# Antibody mutations against a cupin superfamily protein

The target is a bacterial mannose-6-phosphate isomerase-like protein.

Target sequence: MRHQRLRFGRGFRVLFEHRRVQAAQMVLAPGASEGGEGNRHRGADQWLYVVSGNGVAIVAGRRQRLAPGSLLLVERGEEHEIRNTGRTPLRTVNFYAPPAYTGAGKERPAGRPR

Starting Fv, numbered sequentially along each chain: VH: QVQLQESGPGLVKPSETLSLTCTVSGFLDKYGFYHWVRQAPGKGLEWLGVIANLKIAFYNTPFTSRLTISVDTSKNQFSLKLSSVTAADTAVYYCAREAPFFKVHWGQGTLVTVSS VL: EIVLTQSPDFQSVTPKEKVTITCRASQSVGKSLHWYQQKPDQSPKLLIKHASTLVSGIPSRFSGSGSGTDFTLTINSLEAEDAATYYCQQSEHTPYTFGQGTKLEIK

Modelled complex:
Amino acid sequence: MRHQRLRFGRGFRVLFEHRRVQAAQMVLAPGASEGGEGNRHRGADQWLYVVSGNGVAIVAGRRQRLAPGSLLLVERGEEHEIRNTGRTPLRTVNFYAPPAYTGAGKERPAGRPR
Amino acid sequence: QVQLQESGPGLVKPSETLSLTCTVSGFLDKYGFYHWVRQAPGKGLEWLGVIANLKIAFYNTPFTSRLTISVDTSKNQFSLKLSSVTAADTAVYYCAREAPFFKVHWGQGTLVTVSS
Amino acid sequence: EIVLTQSPDFQSVTPKEKVTITCRASQSVGKSLHWYQQKPDQSPKLLIKHASTLVSGIPSRFSGSGSGTDFTLTINSLEAEDAATYYCQQSEHTPYTFGQGTKLEIK
């Protein structure tokens, strides 16, 4: 069993990974955005869950409002951006399948599909 | 193509309120960020503030007590009011639109001189 | 507030030379760092977005690199029309901030 209590510090942080799944948190300050043109995970699907805050996701040209309880699947190869359009931090938990980042938060070229 | 145009008085007296309007072609997008930036003569670019979701404004720290950014969606305009101006507020003022994926469009800029 | 410090402040360069401009952030901005070109009496023009993405219509001699706190704009084989002032700008946190600018002149 592995357990970690998330404190949702600002920014992106890899939490842990097991086999073909990697958990990470992402916290966007009010008025901030993450991602944009060319931002995609060619080798990994991303599951994003909103813990608190509000914003919008732009995925493959489609816009989706984000609120607490939103669960979003960004499929591999989909270009995406997350924008915090609210007054409070946008706190999310993310799962990449397969793992997409090193422990230091640097994106791997194709994830870990093997 | 999105176009932005600043308008307003080019001369403002000290202690008065500087008021500018930016007219945006098409419509104001609630997912866009709408910015004001200025540049004093011979100086660098200074970010003043932004309005998001057509209603939530964020201001640069030195301007929080003097700056108001507002939106008029019926006219496709967003506006800047800067109160209690001094000569230090003389600058070219730009409006800008930041769409998702950092697609940015700038107005041409308008010079505002603060002088007696 | 995130302070962006550019280097150099000024550079006089020969056409066809390679030019490198750096931008250092006081704290991490991830890849939310953008580069602008500004010519006299003109609005800023976006060259590079998200550290390394070339904007459509910008010549391929421009490139950007970096993440976190250290960023570089490179002009391979400088042309006379590249004489301008260059600014980095971060959008990771409000307030957005600009570097102080780098002025390039052509010999």

All structures and binding outcomes here are computed predictions, with no affinity measurements behind them.

## VH P100I

The mutation P100I in CDR-H3 is expected to hurt, so the starting design remains the baseline, the best design so far. Neither has a reliably modelled binding pose, and contacts cannot explain the difference.

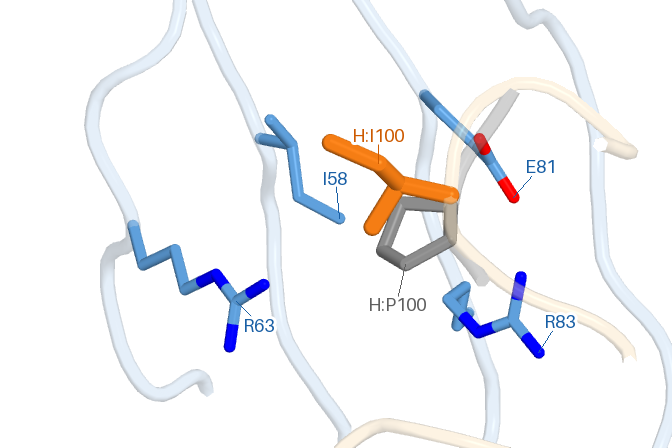
VH P100I with target Ile58, Arg63, Glu81 and Arg83, showing the old side chain in gray, the new in orange and target residues in blue. These views use one predicted model apiece and draw its polar contacts as dashes; the discussion ignores those that don't recur across predictions.

## VH D29T

D29T in CDR-H1 is disfavored by the calculation. It removes a negative charge, but with the antibody's placement still uncertain, no particular interaction can be blamed.

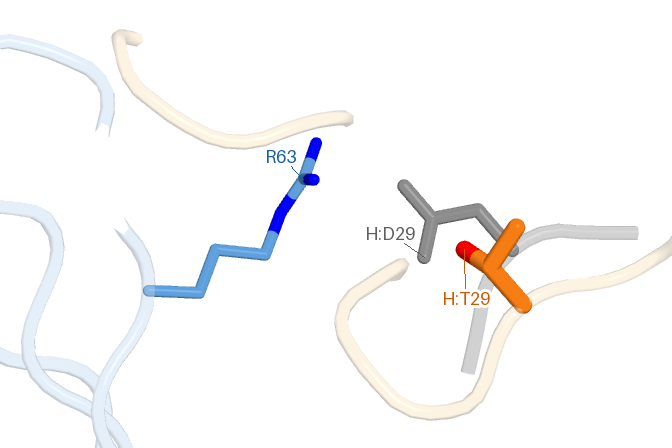
VH D29T beside target Arg63.

## VH Y31D

Y31D in CDR-H1 is expected to help greatly, and this mutant becomes the baseline. With tyrosine here there is no dependable pose; with aspartate there is one. VH Asp31 rests against target Val56 and Arg63, forms salt bridges with Arg63 and Arg65, and makes a backbone hydrogen bond to Arg83. A small carboxylate probably suits this pair of arginines better than a bulky, neutral ring.

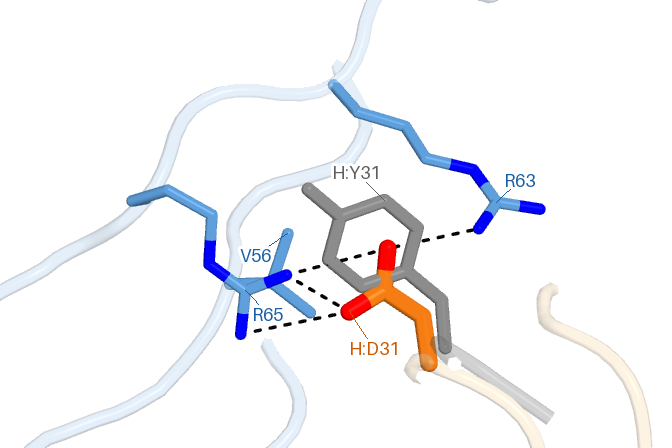
VH Y31D with target Val56, Arg63 and Arg65.

## VH D31N

The calculation strongly disfavors D31N. The pose becomes uncertain again. Asparagine is about the size of aspartate but cannot form salt bridges with target Arg63 and Arg65, which suggests that this position needs the charge as well as the shape.

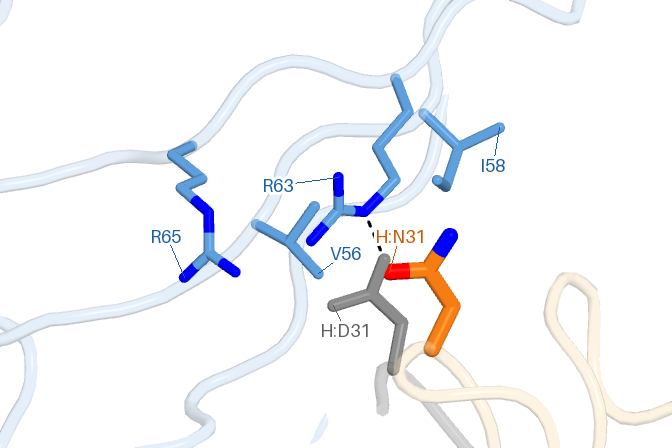
VH D31N with target Val56, Ile58, Arg63 and Arg65.

## VH P100K and VH F101R

Together, P100K and F101R in CDR-H3 are expected to hurt badly. In the baseline, VH Pro100 lies against target Ile58 and Arg83. VH Phe101 contacts target Gly36, Glu37, Ile58, Glu79, His80 and Glu81, with a backbone hydrogen bond to Glu81. The mutant cannot be placed reliably. Flexible, positive side chains seem poor substitutes for these rings despite the nearby glutamates, though the two effects cannot be separated.

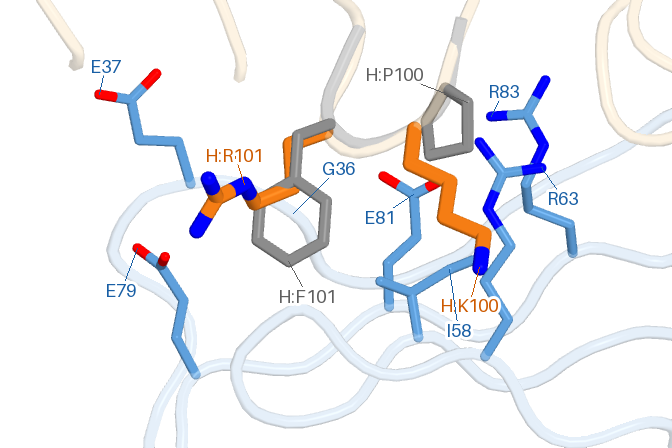
VH P100K and F101R, laid onto the baseline pose, with target Glu37, Ile58, Glu79, Glu81 and Arg83.

## VH F33V and VH F58L

The combination of F33V in CDR-H1 and F58L in CDR-H2 is strongly disfavored by the calculation. Beforehand, VH Phe33 covers target Gly31 and Arg83, while VH Phe58 covers target Pro30 and Gly31. Afterward, no convincing pose remains. Both replacements are hydrophobic, so the likely problem is lost size or aromatic surface at one or both sites.

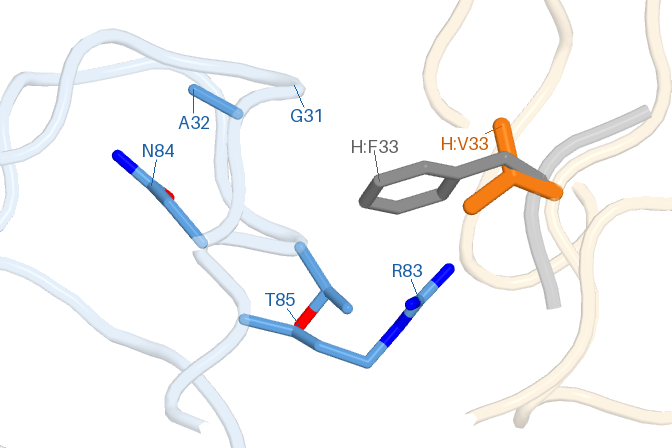
VH F33V, laid onto the baseline pose, with target Gly31, Arg83 and Thr85.

## VH A52L

A52L in CDR-H2 is strongly favored by the calculation and joins Y31D in the baseline. VH Ala52 only grazes target Thr85, whereas leucine packs against Pro30, Gly31 and Thr85, plausibly filling a gap between two target loops.

VL contacts shift too. VL Ser28 gains a backbone hydrogen bond to target Arg10. VL Glu92 trades an approach to the like-charged target Glu34 for packing and a salt bridge with Arg10. VL His50 and Thr53 lose contacts with target Gly35 and Glu37, respectively.

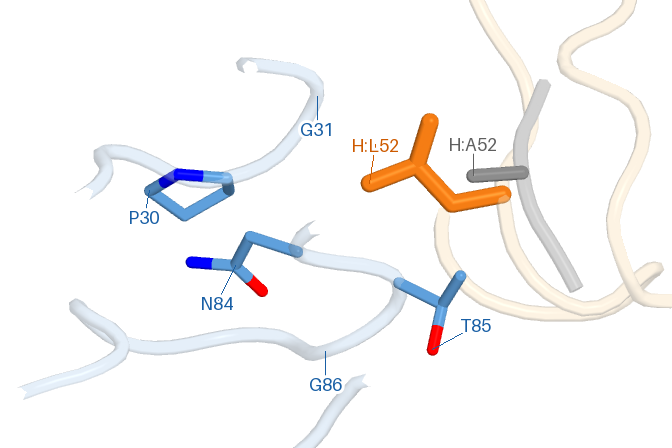
VH A52L with target Pro30, Gly31 and Thr85.

## VH I56T

I56T in CDR-H2 is expected to hurt. VH Ile56 lies across target Gly86 and Arg87, but threonine keeps only Arg87, and VL Tyr96 loses its packing against target Gly31. The smaller, more polar side chain probably covers its target loop less well.

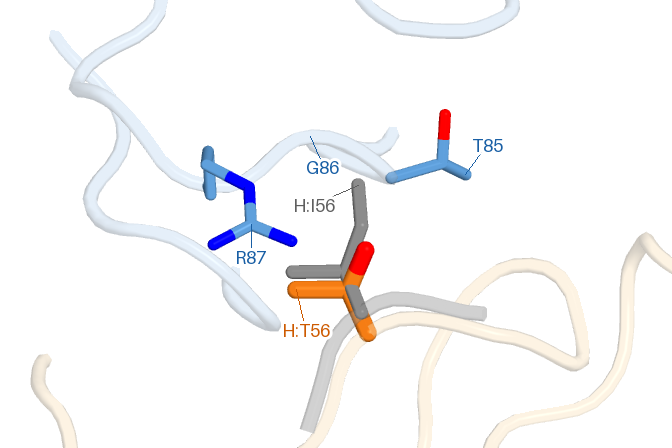
VH I56T with target Thr85, Gly86 and Arg87.

## VH P100E and VL V29E

The calculation disfavors VH P100E paired with V29E in CDR-L1. VH Glu100 still touches target Ile58 and gains a salt bridge with Arg63, but gives up proline's packing against Arg83. VL Tyr96 also stops packing against target Gly31. VL position 29 hardly reaches target Arg10 in either form. Either mutation could be responsible, but an added salt bridge evidently does not guarantee a better design.

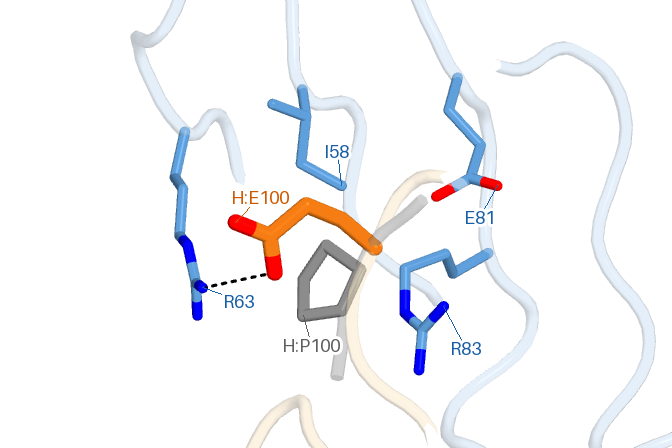
VH P100E with target Ile58, Arg63, Glu81 and Arg83.

## VH F58Y and VL Q27L

VH F58Y with Q27L in CDR-L1 is expected to make little difference, and the baseline stands. VH Tyr58 stays against target Pro30 and exchanges packing with Arg87 for a hydrogen bond to its backbone. VL Leu27 lacks glutamine's hydrogen bond to target Arg10, and VH Leu52 loses its packing against target Thr85. These changes may cancel, or each may matter little.

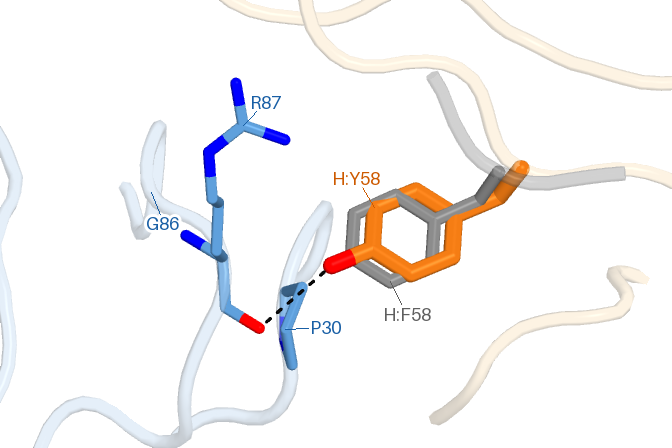
VH F58Y with target Pro30, Gly86 and Arg87.

## VH L52I and VH N53Q

The CDR-H2 pair L52I and N53Q is expected to hurt substantially. VH Ile52 retains target Thr85 but loses Pro30 and Gly31, while VH position 53 only skims target Thr85 before and after. VL His50 regains a hydrogen bond, but VL Glu92 and Tyr96 lose packing. Isoleucine branches closer to the backbone than leucine and may fail to span the two loops, although N53Q could contribute.

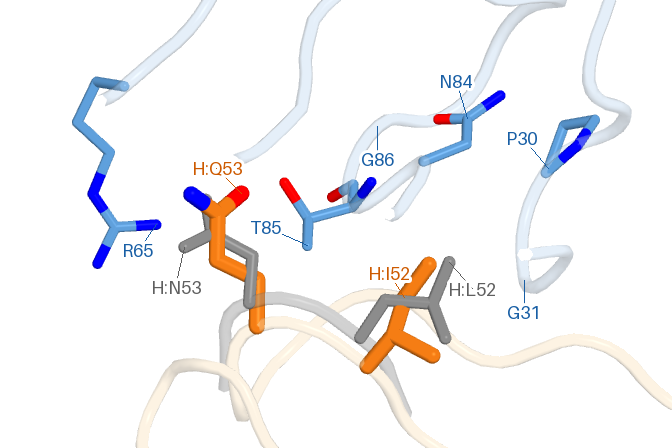
VH L52I and N53Q with target Pro30, Gly31, Arg65 and Thr85.

## VH L52H

On its own, L52H is strongly disfavored by the calculation. VH His52 contacts target Thr85 and Gly86 and hydrogen-bonds to the Thr85 backbone, but leaves Pro30 and Gly31. VH Glu98 gains a salt bridge with target Arg83, yet both it and VH Asp31 lose their backbone hydrogen bonds to that residue. VL Glu92 again nears target Glu34. The new polar contacts apparently cannot replace leucine's fit across both loops.

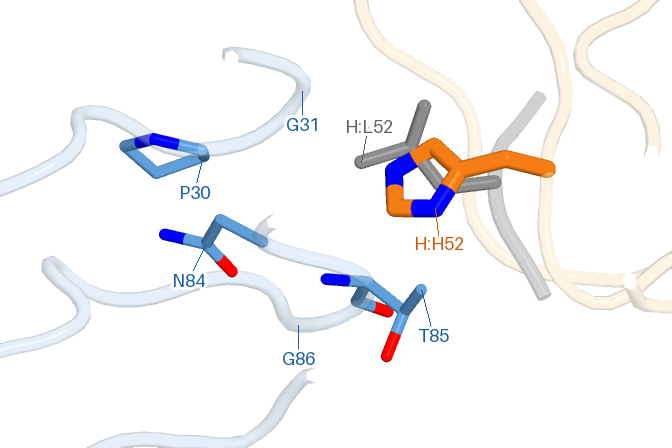
VH L52H with target Pro30, Gly31, Thr85 and Gly86.

## VH F58H and VL E92A

The calculation is about neutral on VH F58H with E92A in CDR-L3, so neither is kept. VH His58 preserves the packing against target Pro30 and Arg87. VL Ala92 loses the salt bridge to target Arg10, while VL His93 gains a hydrogen bond to that arginine and VL Thr94 gains one to the target Pro30 backbone. These neighbors may compensate.

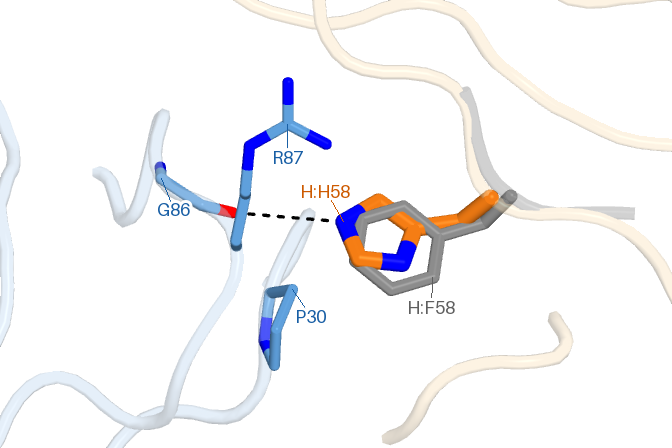
VH F58H with target Pro30, Gly86 and Arg87.

## VL E92Y and VL H93E

Little change is expected from E92Y and H93E in CDR-L3, and the baseline is retained. The salt bridge to target Arg10 moves from VL position 92 to 93, where histidine previously packed against target Arg10 and Ala29. VL Tyr92 hydrogen-bonds to the target Gly11 backbone. This loop seems to have several comparable ways of meeting the arginine.

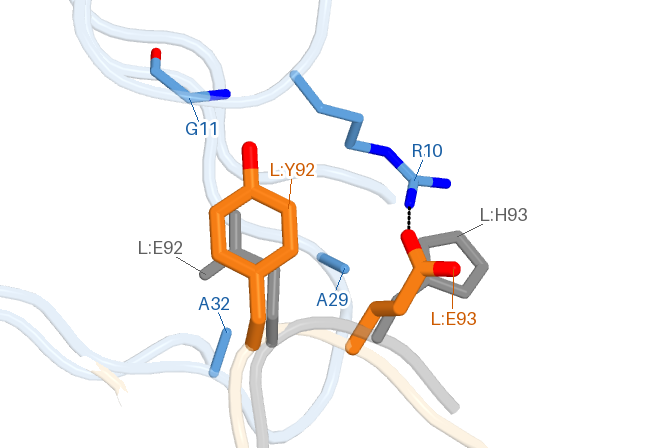
VL E92Y and H93E with target Arg10, Gly11, Ala29 and Ala32.

## VH G32D and VL Y96R

G32D in CDR-H1 together with Y96R in CDR-L3 is expected to help, and both enter the baseline. VH Asp32, like the glycine it replaces, scarcely contacts target Arg83. VL Arg96 keeps tyrosine's hydrogen bond to the target Gly31 backbone without the packing.

VL His93 and Thr94 gain hydrogen bonds to target Arg10 and Pro30, respectively. However, VL Ser28 and Glu92 lose their contacts with target Arg10, and VH Lys30 approaches the like-charged target Arg65. These mixed changes do not clearly explain the gain, and neither mutation can be credited alone.

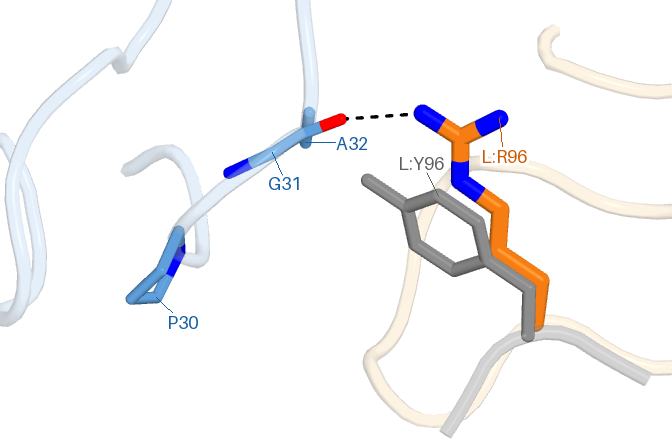
VL Y96R with target Pro30, Gly31 and Ala32.

## The resulting design

The best design overall carries VH Y31D, G32D and A52L with VL Y96R, and the calculation strongly favors it over the start.

Final sequence: VH: QVQLQESGPGLVKPSETLSLTCTVSGFLDKDDFYHWVRQAPGKGLEWLGVILNLKIAFYNTPFTSRLTISVDTSKNQFSLKLSSVTAADTAVYYCAREAPFFKVHWGQGTLVTVSS VL: EIVLTQSPDFQSVTPKEKVTITCRASQSVGKSLHWYQQKPDQSPKLLIKHASTLVSGIPSRFSGSGSGTDFTLTINSLEAEDAATYYCQQSEHTPRTFGQGTKLEIK

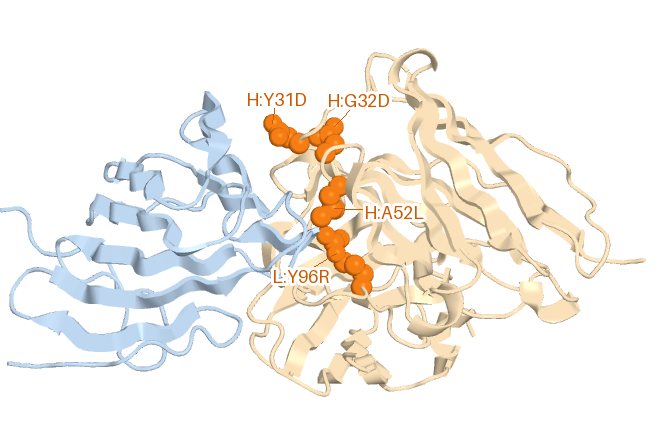
The final complex, with the target in pale blue, the binder in pale orange and side chains that differ from the start as orange spheres.

## What this target wants from a binder

The predictions favor negative charge facing target Arg63 and Arg65. VH Asp31 pairs with both, and VH Asp29 also pairs with target Arg63 in the final model. Every neutral alternative tried at these positions fares worse.

They also favor closely fitting nonpolar side chains. Leucine at VH 52 spans target Pro30, Gly31 and Thr85, accompanied by VH Phe33, VH Ile56 and an aromatic ring at VH 58. VH Pro100 and Phe101 cover the surface around target Ile58. VL contributes mainly polar contacts and appears more tolerant around target Arg10, while VL Arg96 is supported only in combination with VH Asp32.

The predictions argue against alanine or histidine at VH 52, threonine at VH 56, shrinking VH Phe33 and Phe58 together, and placing positive charges at both VH 100 and 101. Here, trading established packing for an extra hydrogen bond or salt bridge is not a dependable route to better predicted binding.